Client: The target is glutathione S-transferase T3-like, from Rutidosis leptorrhynchoides.

Target sequence: MQETQTDIEEVEETQETAASKKGKRAKVMWSDEESRILAECWMRATLNPNIGNSQTHSSFWGTVRQDYNSKVREQRRMDQISGKWTKMAKDIKLFVALYEKLVKHWPSGANDNDIMMSVKKAFREQQKKAFAYEDARRVVRDCPQFQV

Starting minibinder: QSPEEILFDLLFGYPGPNPKQLLKEVIETIKQFQAENEWPNIGEKALKKLEEIKENIDKYTDDQLIAKIARVLMEAIEEEDQ

Structure prediction before any mutation:
């Protein structure tokens, strides 16, 4: 059975009831496609040449949110956008660090798929969860925030 | 909220007008955590590394500076989780 409850549904239509606010938080689900789209929206906002001169924290995340919400059915609040991205970015950075460690010591003759399988295994052992953000990682892999 | 979340929001959620200002803001934020006794040993180590980056700031491109700041923060957070 698929649950469609998210904290967004409670907020998106200005609905506020004391009984519903507790039950809605448990169902914040992000699909792989939504996560990839979020990474793309973050990347576009970060590459915007006007960010350095006139952007504020709220303006930056407002831009990301507007871009994201224009591309998906389930609308998200700004705090959901920034919170999700922060969690994704932490995992991506950890994954990249493992990749760089393993590549440094990788035997000649192994191909890139062998390296990636090893990194995913190491991430699961270290973090106690599978790495979930491969598509997002590919989107942001050349950003300086994610380079070693 | 948590020191980790605040610092990651500075780094990944608002890249700021330039990396030199980002470095200044990260340093000030960690000093505030120190004053509130919220990251005593890890924050001191991170500050030492960030001040060293600041002393050599003219040696780095903008991208290099961002990457170095990110590395210091990631190392501090990994150390806290141990």
């Amino acid at each position: 059975m698929q649950e469609t409850q998210t904290d967004i549904e409670e907020v998106e239509e200005t609905q506020e009831t004391a009984a519903s606010k507790k039950g809605k938080r448990a169902k914040v689900m992000w699909s792989d496609e939504e996560s990839r789209i979020l990474a793309e929206c973050w990347m576009r906002a970060t590459l915007n040449p006007n960010i350095g001169n006139s952007q504020t924290h709220s303006s930056f995340w407002g831009t990301v949110r507007q871009d994201y919400n224009s591309k998906v059915r389930e609308q998200r609040r700004m705090d959901q956008i920034s919170g999700k991205w922060t969690k994704m970015a932490k995992d991506i950075k950890l994954f990249v660090a493992l990749y760089e460690k393993l590549v440094k010591h990788w035997p000649s003759g192994a191909n890139d798929n062998d390296i990636m399988m090893s990194v995913k295994k190491a991430f699961r052992e270290q973090q106690k969860k599978a790495f979930a953000y491969e598509d997002a990682r590919r989107v942001v892999r050349d950003c300086p925030q994610f380079q070693v | 909220q948590s020191p980790e979340e605040i610092l990651f929001d500075l780094l990944f959620g608002y890249p700021g007008p330039n990396p030199k200002q980002l470095l200044k803001e990260v340093i000030e934020t960690i000093k505030q955590f120190q004053a509130e006794n919220e990251w005593p040993n890890i924050g001191e180590k991170a500050l030492k590394k960030l001040e060293e980056i600041k002393e050599n700031i003219d040696k780095y491109t903008d991208d290099q500076l961002i990457a170095k700041i990110a590395r210091v923060l990631m190392e501090a957070i990994e150390e806290e989780d141990q």

Consultant: All structures and binding effects here are model predictions, so experiments might show something different.

Client: What do D9S, F12K and E78Y do to the binder?

Consultant: Predicted binding is reduced, and the mutant has no reliable placement. In the starting design, helix 1's Asp9 grazes the target, while Phe12 lies against target Ala89, Gln145 and Phe146. Glu78, in helix 4, meets target Leu94. Charged lysine may suit Phe12's largely nonpolar surroundings poorly, but no mutation is isolated.

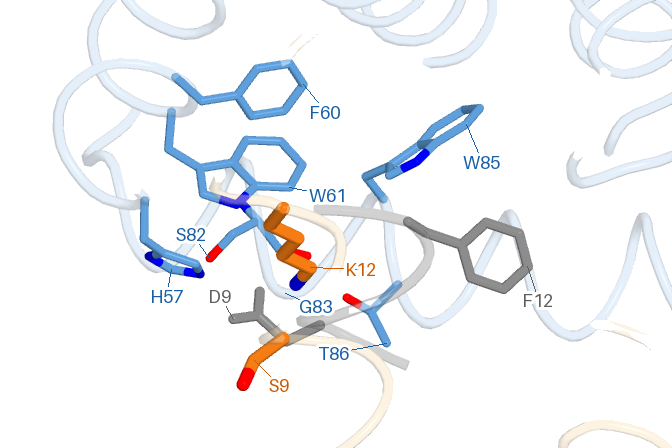
F12K and D9S overlaid on the earlier pose near target His57, Trp61 and Trp85, with old side chains gray, new ones orange and target residues blue. Dashes in these pictures mark polar contacts in a single prediction; some don't hold up in repeat predictions, and the text doesn't count them.

Client: And P19S, in helix 2?

Consultant: It comes out ahead in the prediction and becomes the incumbent. Neither residue keeps contact with the target. Elsewhere, binder Asp9 gains a backbone hydrogen bond to target His57, Phe12 reaches target Trp61, and Asn18 bonds to target Gly52's backbone. Removing proline's constraint may let the neighboring loop settle differently.

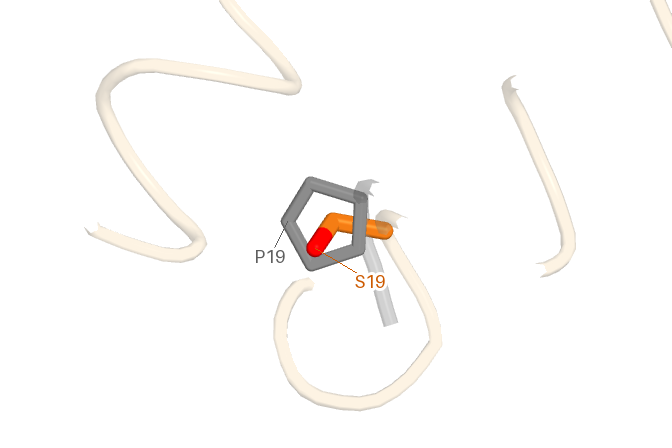
P19S, with no target residue near enough to draw.

Client: What about D9N?

Consultant: The calculation strongly disfavors it, finding no dependable pose. The incumbent's Asp9 hydrogen-bonds to target His57 and Trp61. Asparagine is similar in size but trades a charged acceptor for a neutral amide, which may disturb those bonds in this arrangement.

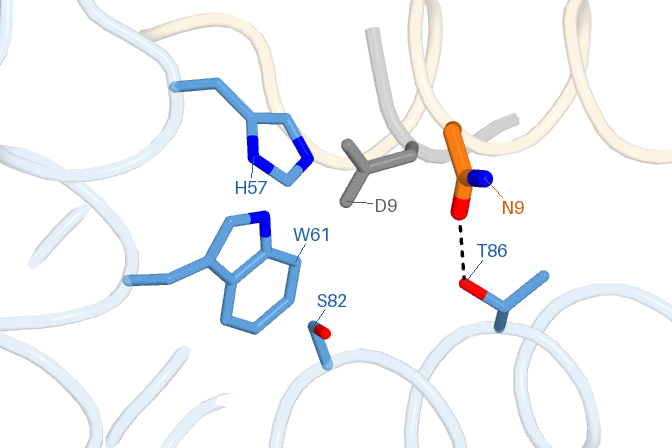
D9N beside target His57, Trp61, Ser82 and Thr86.

Client: Suppose D9I is paired with D63L?

Consultant: That mutant underperforms badly in silico, with its docking uncertain. Isoleucine's side chain cannot reproduce Asp9's hydrogen bonds, and leucine replaces the helix 4 aspartate resting on target Pro144. Either could be responsible.

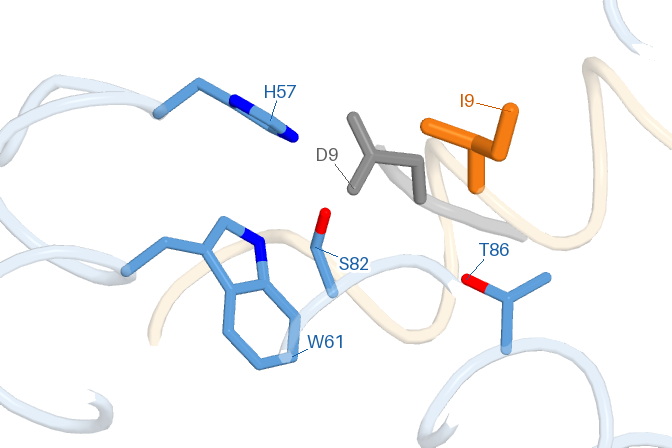
D9I near target His57 and Trp61.

Client: How does N18Q fare?

Consultant: It is predicted to impair binding severely, leaving the pose unresolved. Asn18, in the binder's loop, bonds to target Gly52's backbone. Glutamine keeps the amide but adds a carbon, so length may matter here.

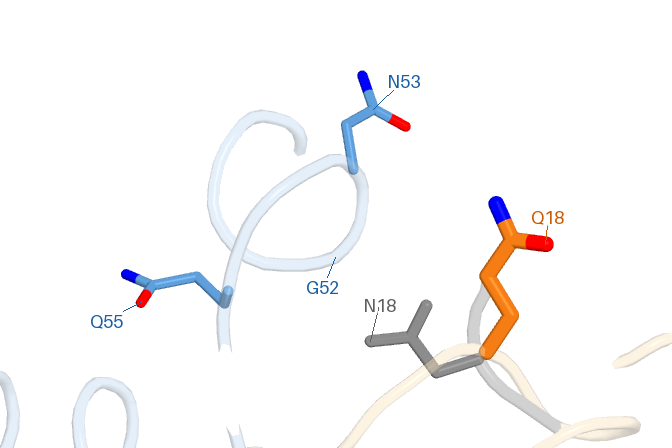
N18Q overlaid on the earlier pose beside target Gly52, Asn53 and Gln55.

Client: What happens with E5D, N18A and I27M?

Consultant: They come out far behind in the prediction, without a credible pose. Helix 1's Glu5 only brushes target Thr86 and Lys87, and helix 2's Ile27 has no lasting contact. Alanine removes Asn18's amide, a plausible cause, though the other mutations could contribute.

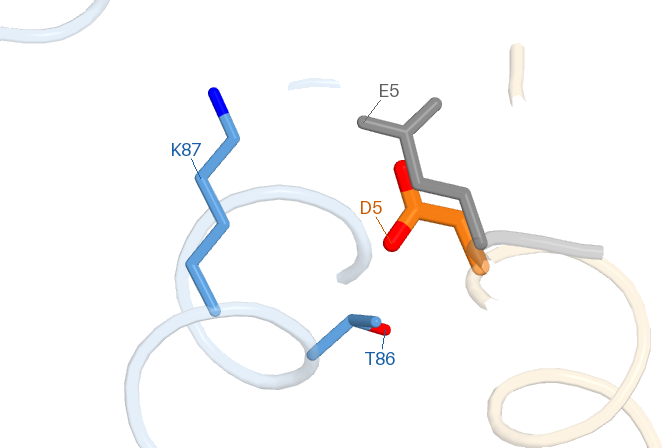
E5D overlaid on the earlier pose near target Thr86 and Lys87.

Client: And G13S with G16V?

Consultant: Predicted binding is greatly improved, making this the incumbent. At the end of helix 1, Gly13 hardly meets the target, whereas serine packs against target Trp61 and hydrogen-bonds to it. In the loop, Gly16 has no steady partner, but valine touches target Thr46 and Pro144 and forms a backbone-to-backbone bond with Thr46.

Binder Tyr14's backbone also bonds to Thr46, and Phe8 and Phe12 reach target Lys93. Phe8 leaves target Thr86, while Asp9 loses its Trp61 bond and its backbone bond to His57. Replacing flexible glycines may both steady this segment and fill space, but the credit belongs to the pair.

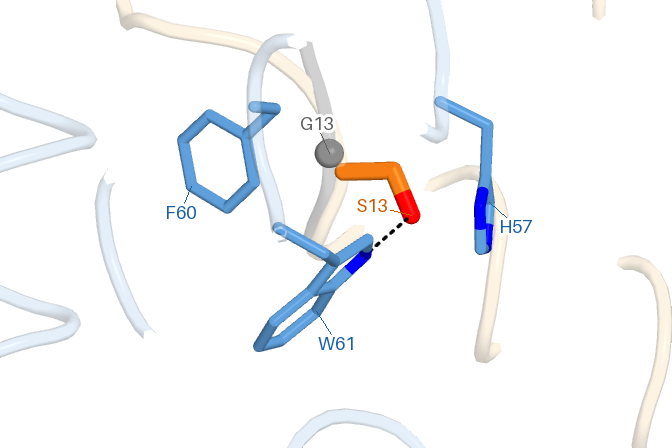
G13S beside target His57, Phe60 and Trp61.

Client: What does Y14Q do in that loop?

Consultant: It is heavily disfavored by the calculation. The backbone bond to target Thr46 survives, although binder Gln21 loses its bond to target Gln55's backbone. The aromatic ring may support the loop's shape, but the contacts explain little of so large a drop.

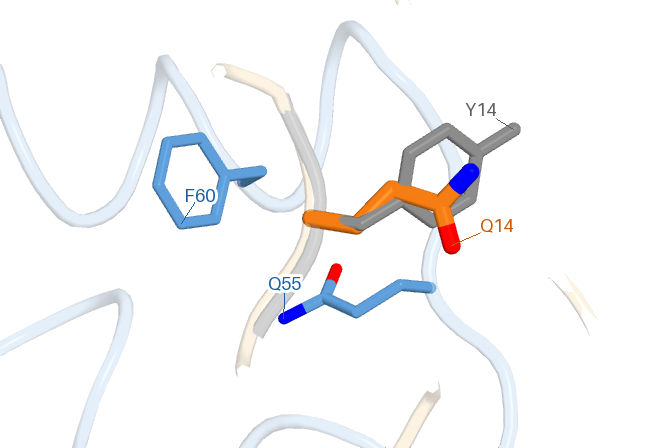
Y14Q near target Gln55 and Phe60.

Client: How about L11V and F12M, in helix 1?

Consultant: Predicted binding is sharply reduced. Leu11 rests on target Gln145, which the shorter valine scarcely reaches. Met12 keeps Phe12's contacts with target Trp42, Ala89, Gln145 and Phe146 but loses Trp85 and Lys93. The Ser13 bond to target Trp61 and the Gln21 bond to target Gln55 also disappear. A flexible chain probably fills this aromatic pocket less well than a ring, though both mutations may matter.

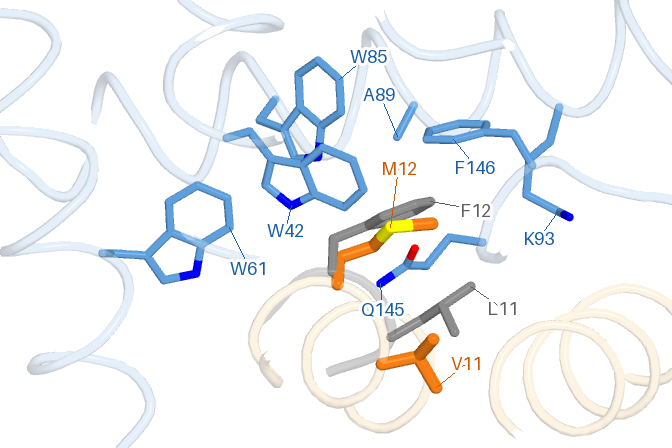
F12M and L11V among target Trp42, Trp85, Ala89, Gln145 and Phe146.

Client: What if N18Q comes with D63A and I66V?

Consultant: The mutant lands far behind in the prediction and has no trustworthy placement. The incumbent's Asn18 only skims the target, while helix 4's Asp63 and Ile66, both shortened here, lean on target Pro144. N18Q's earlier result makes it a suspect, without clearing the others.

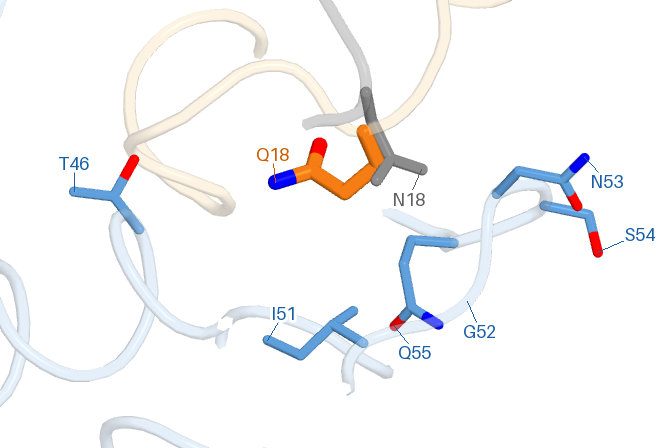
N18Q overlaid on the earlier pose near target Ile51, Gly52, Asn53 and Gln55.

Client: And D9M, I66V and A70S?

Consultant: This mutant outperforms the incumbent in silico and replaces it. Met9 gives up aspartate's bond to target His57 and packs against target Trp61 and Ser82. In helix 4, Val66 retains isoleucine's contacts with target Pro144 and Gln145. Ser70 still touches Gln145, as alanine does, and adds hydrogen bonds to its backbone and to target Lys93. Binder Ala67 gains Pro144, while Phe12 leaves Lys93 and both Pro15 and Gln21 lose their hold on target Gln55.

With Ser13 present to bond to Trp61, position 9 may be free to use a long nonpolar side chain. The serine hydroxyl at 70 could equally drive the gain.

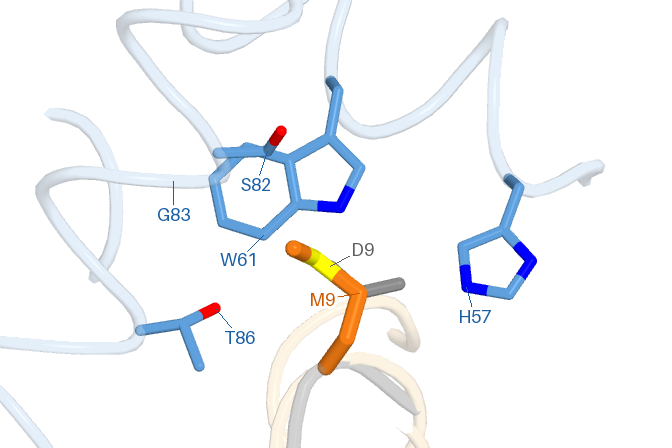
D9M near target His57, Trp61 and Ser82.

Client: What about N18Q with G43S?

Consultant: The calculation disfavors it by a wide margin and yields no convincing pose. Binder Gly43, in helix 3, has no regular target contact, and Asn18 just brushes the target loop around Gly52. Those contacts leave the result unexplained.

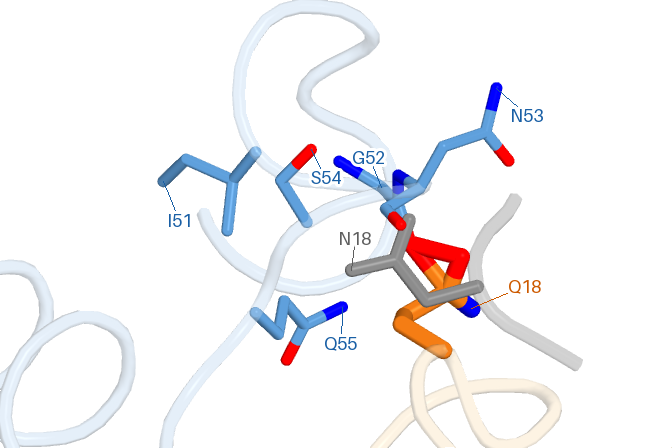
N18Q beside target Ile51, Gly52, Asn53 and Gln55.

Client: How does Q21A compare?

Consultant: Predicted binding is essentially unchanged, so the incumbent stays. Gln21, in helix 2, now only grazes target Gln55, and alanine gives up that touch. The amide appears dispensable here.

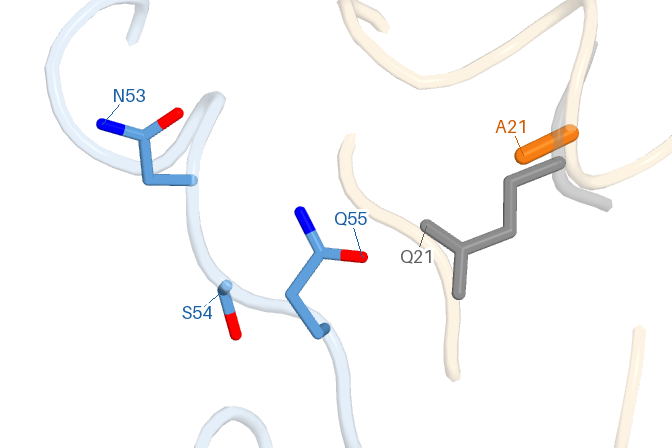
Q21A near target Asn53, Ser54 and Gln55.

Client: And N18Q alone, on this incumbent?

Consultant: It underperforms drastically in silico, again with no settled pose. Asn18 has no steady bond to target Gly52 here, so losing that bond cannot be the general explanation. Asparagine may instead help shape the binder's own loop.

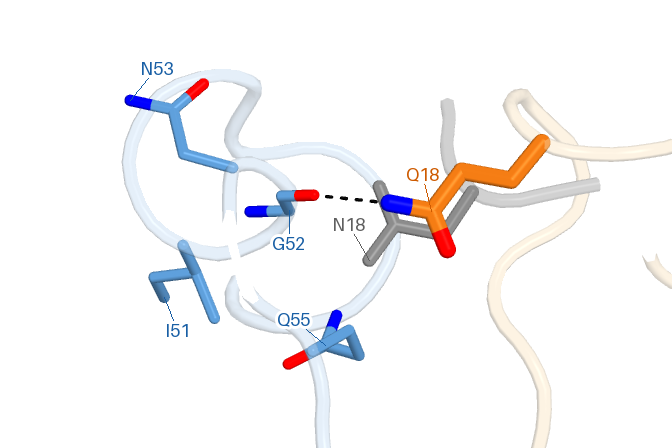
N18Q near target Ile51, Gly52, Asn53 and Gln55.

Client: What do I30F, N41E and K45E do?

Consultant: They come out about level in the prediction and are not retained. Position 30 in helix 2 and positions 41 and 45 in helix 3 lack persistent target contacts before and after. Binder Phe12 regains target Lys93, without evident benefit.

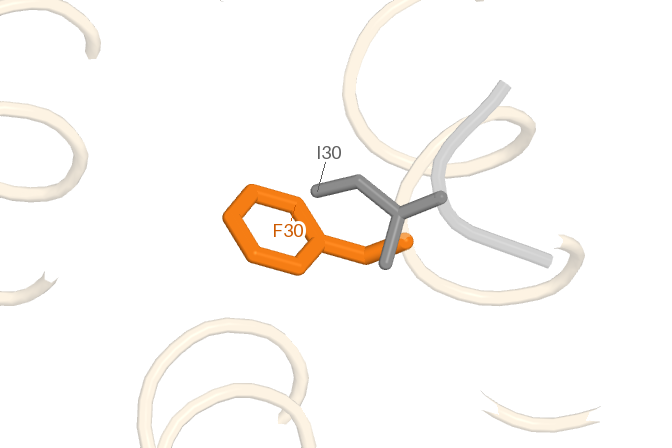
I30F, with no target residue within drawing distance.

Client: And L11N?

Consultant: It is predicted to impair binding. Asparagine makes only glancing contact with target Gln145, where leucine packs. Binder Phe8 gains target Thr86 and Ala89, but Glu4 loses its salt bridge to target Lys90. Like the valine mutant, this suggests that leucine's nonpolar reach matters.

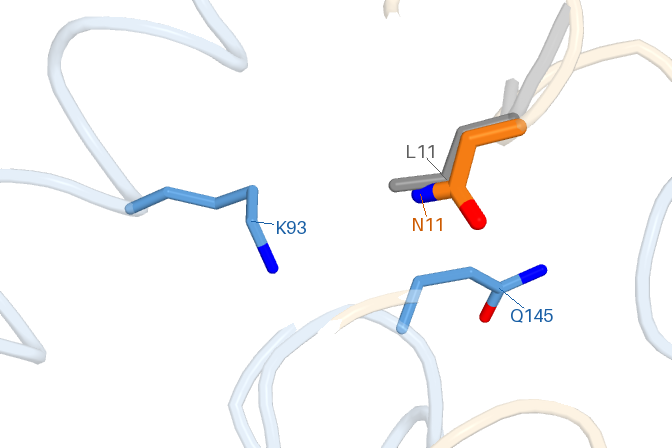
L11N beside target Lys93 and Gln145.

Client: Which design is best overall?

Consultant: The one carrying D9M, G13S, G16V, P19S, I66V and A70S. It is strongly favored over the start by the calculation, with a confidently modelled interface.

Its sequence is: QSPEEILFMLLFSYPVPNSKQLLKEVIETIKQFQAENEWPNIGEKALKKLEEIKENIDKYTDDQLVAKISRVLMEAIEEEDQ

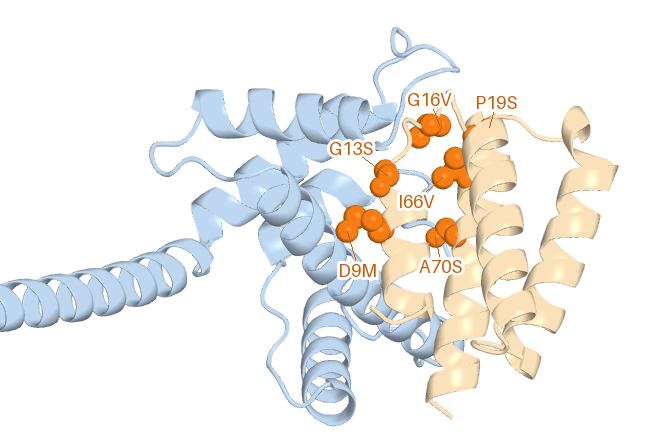
The final complex, with the target pale blue, the binder pale orange and side chains differing from the start as orange spheres.

Client: So what does this target want from a binder?

Consultant: The predictions favor nonpolar packing from helix 1, edged by polar contacts. Aromatic Phe12 sits among target Trp42, Trp85, Ala89 and Phe146, with Leu11 on target Gln145 and Met9 on target Trp61. Phe8 and acidic Glu4 engage target Lys90, while small, polar Ser13 bonds to target His57 and Trp61.

In the loop, they favor Tyr14 and Val16, whose backbones bond to target Thr46, followed by Asn18 and Ser19. Helix 4 covers target Pro144 and Gln145 with compact side chains, offers Ser70's hydroxyl, and lays Met74 on target Lys93 and Leu94. The substitutions at 9, 13, 16, 66 and 70 are supported only in combination.

The predictions argue against shortening Leu11, removing the rings at 12 or 14, replacing Asn18 even with glutamine, and placing asparagine at 9, at least before Ser13 is present. Binder positions 21, 30, 41 and 45 appear more tolerant.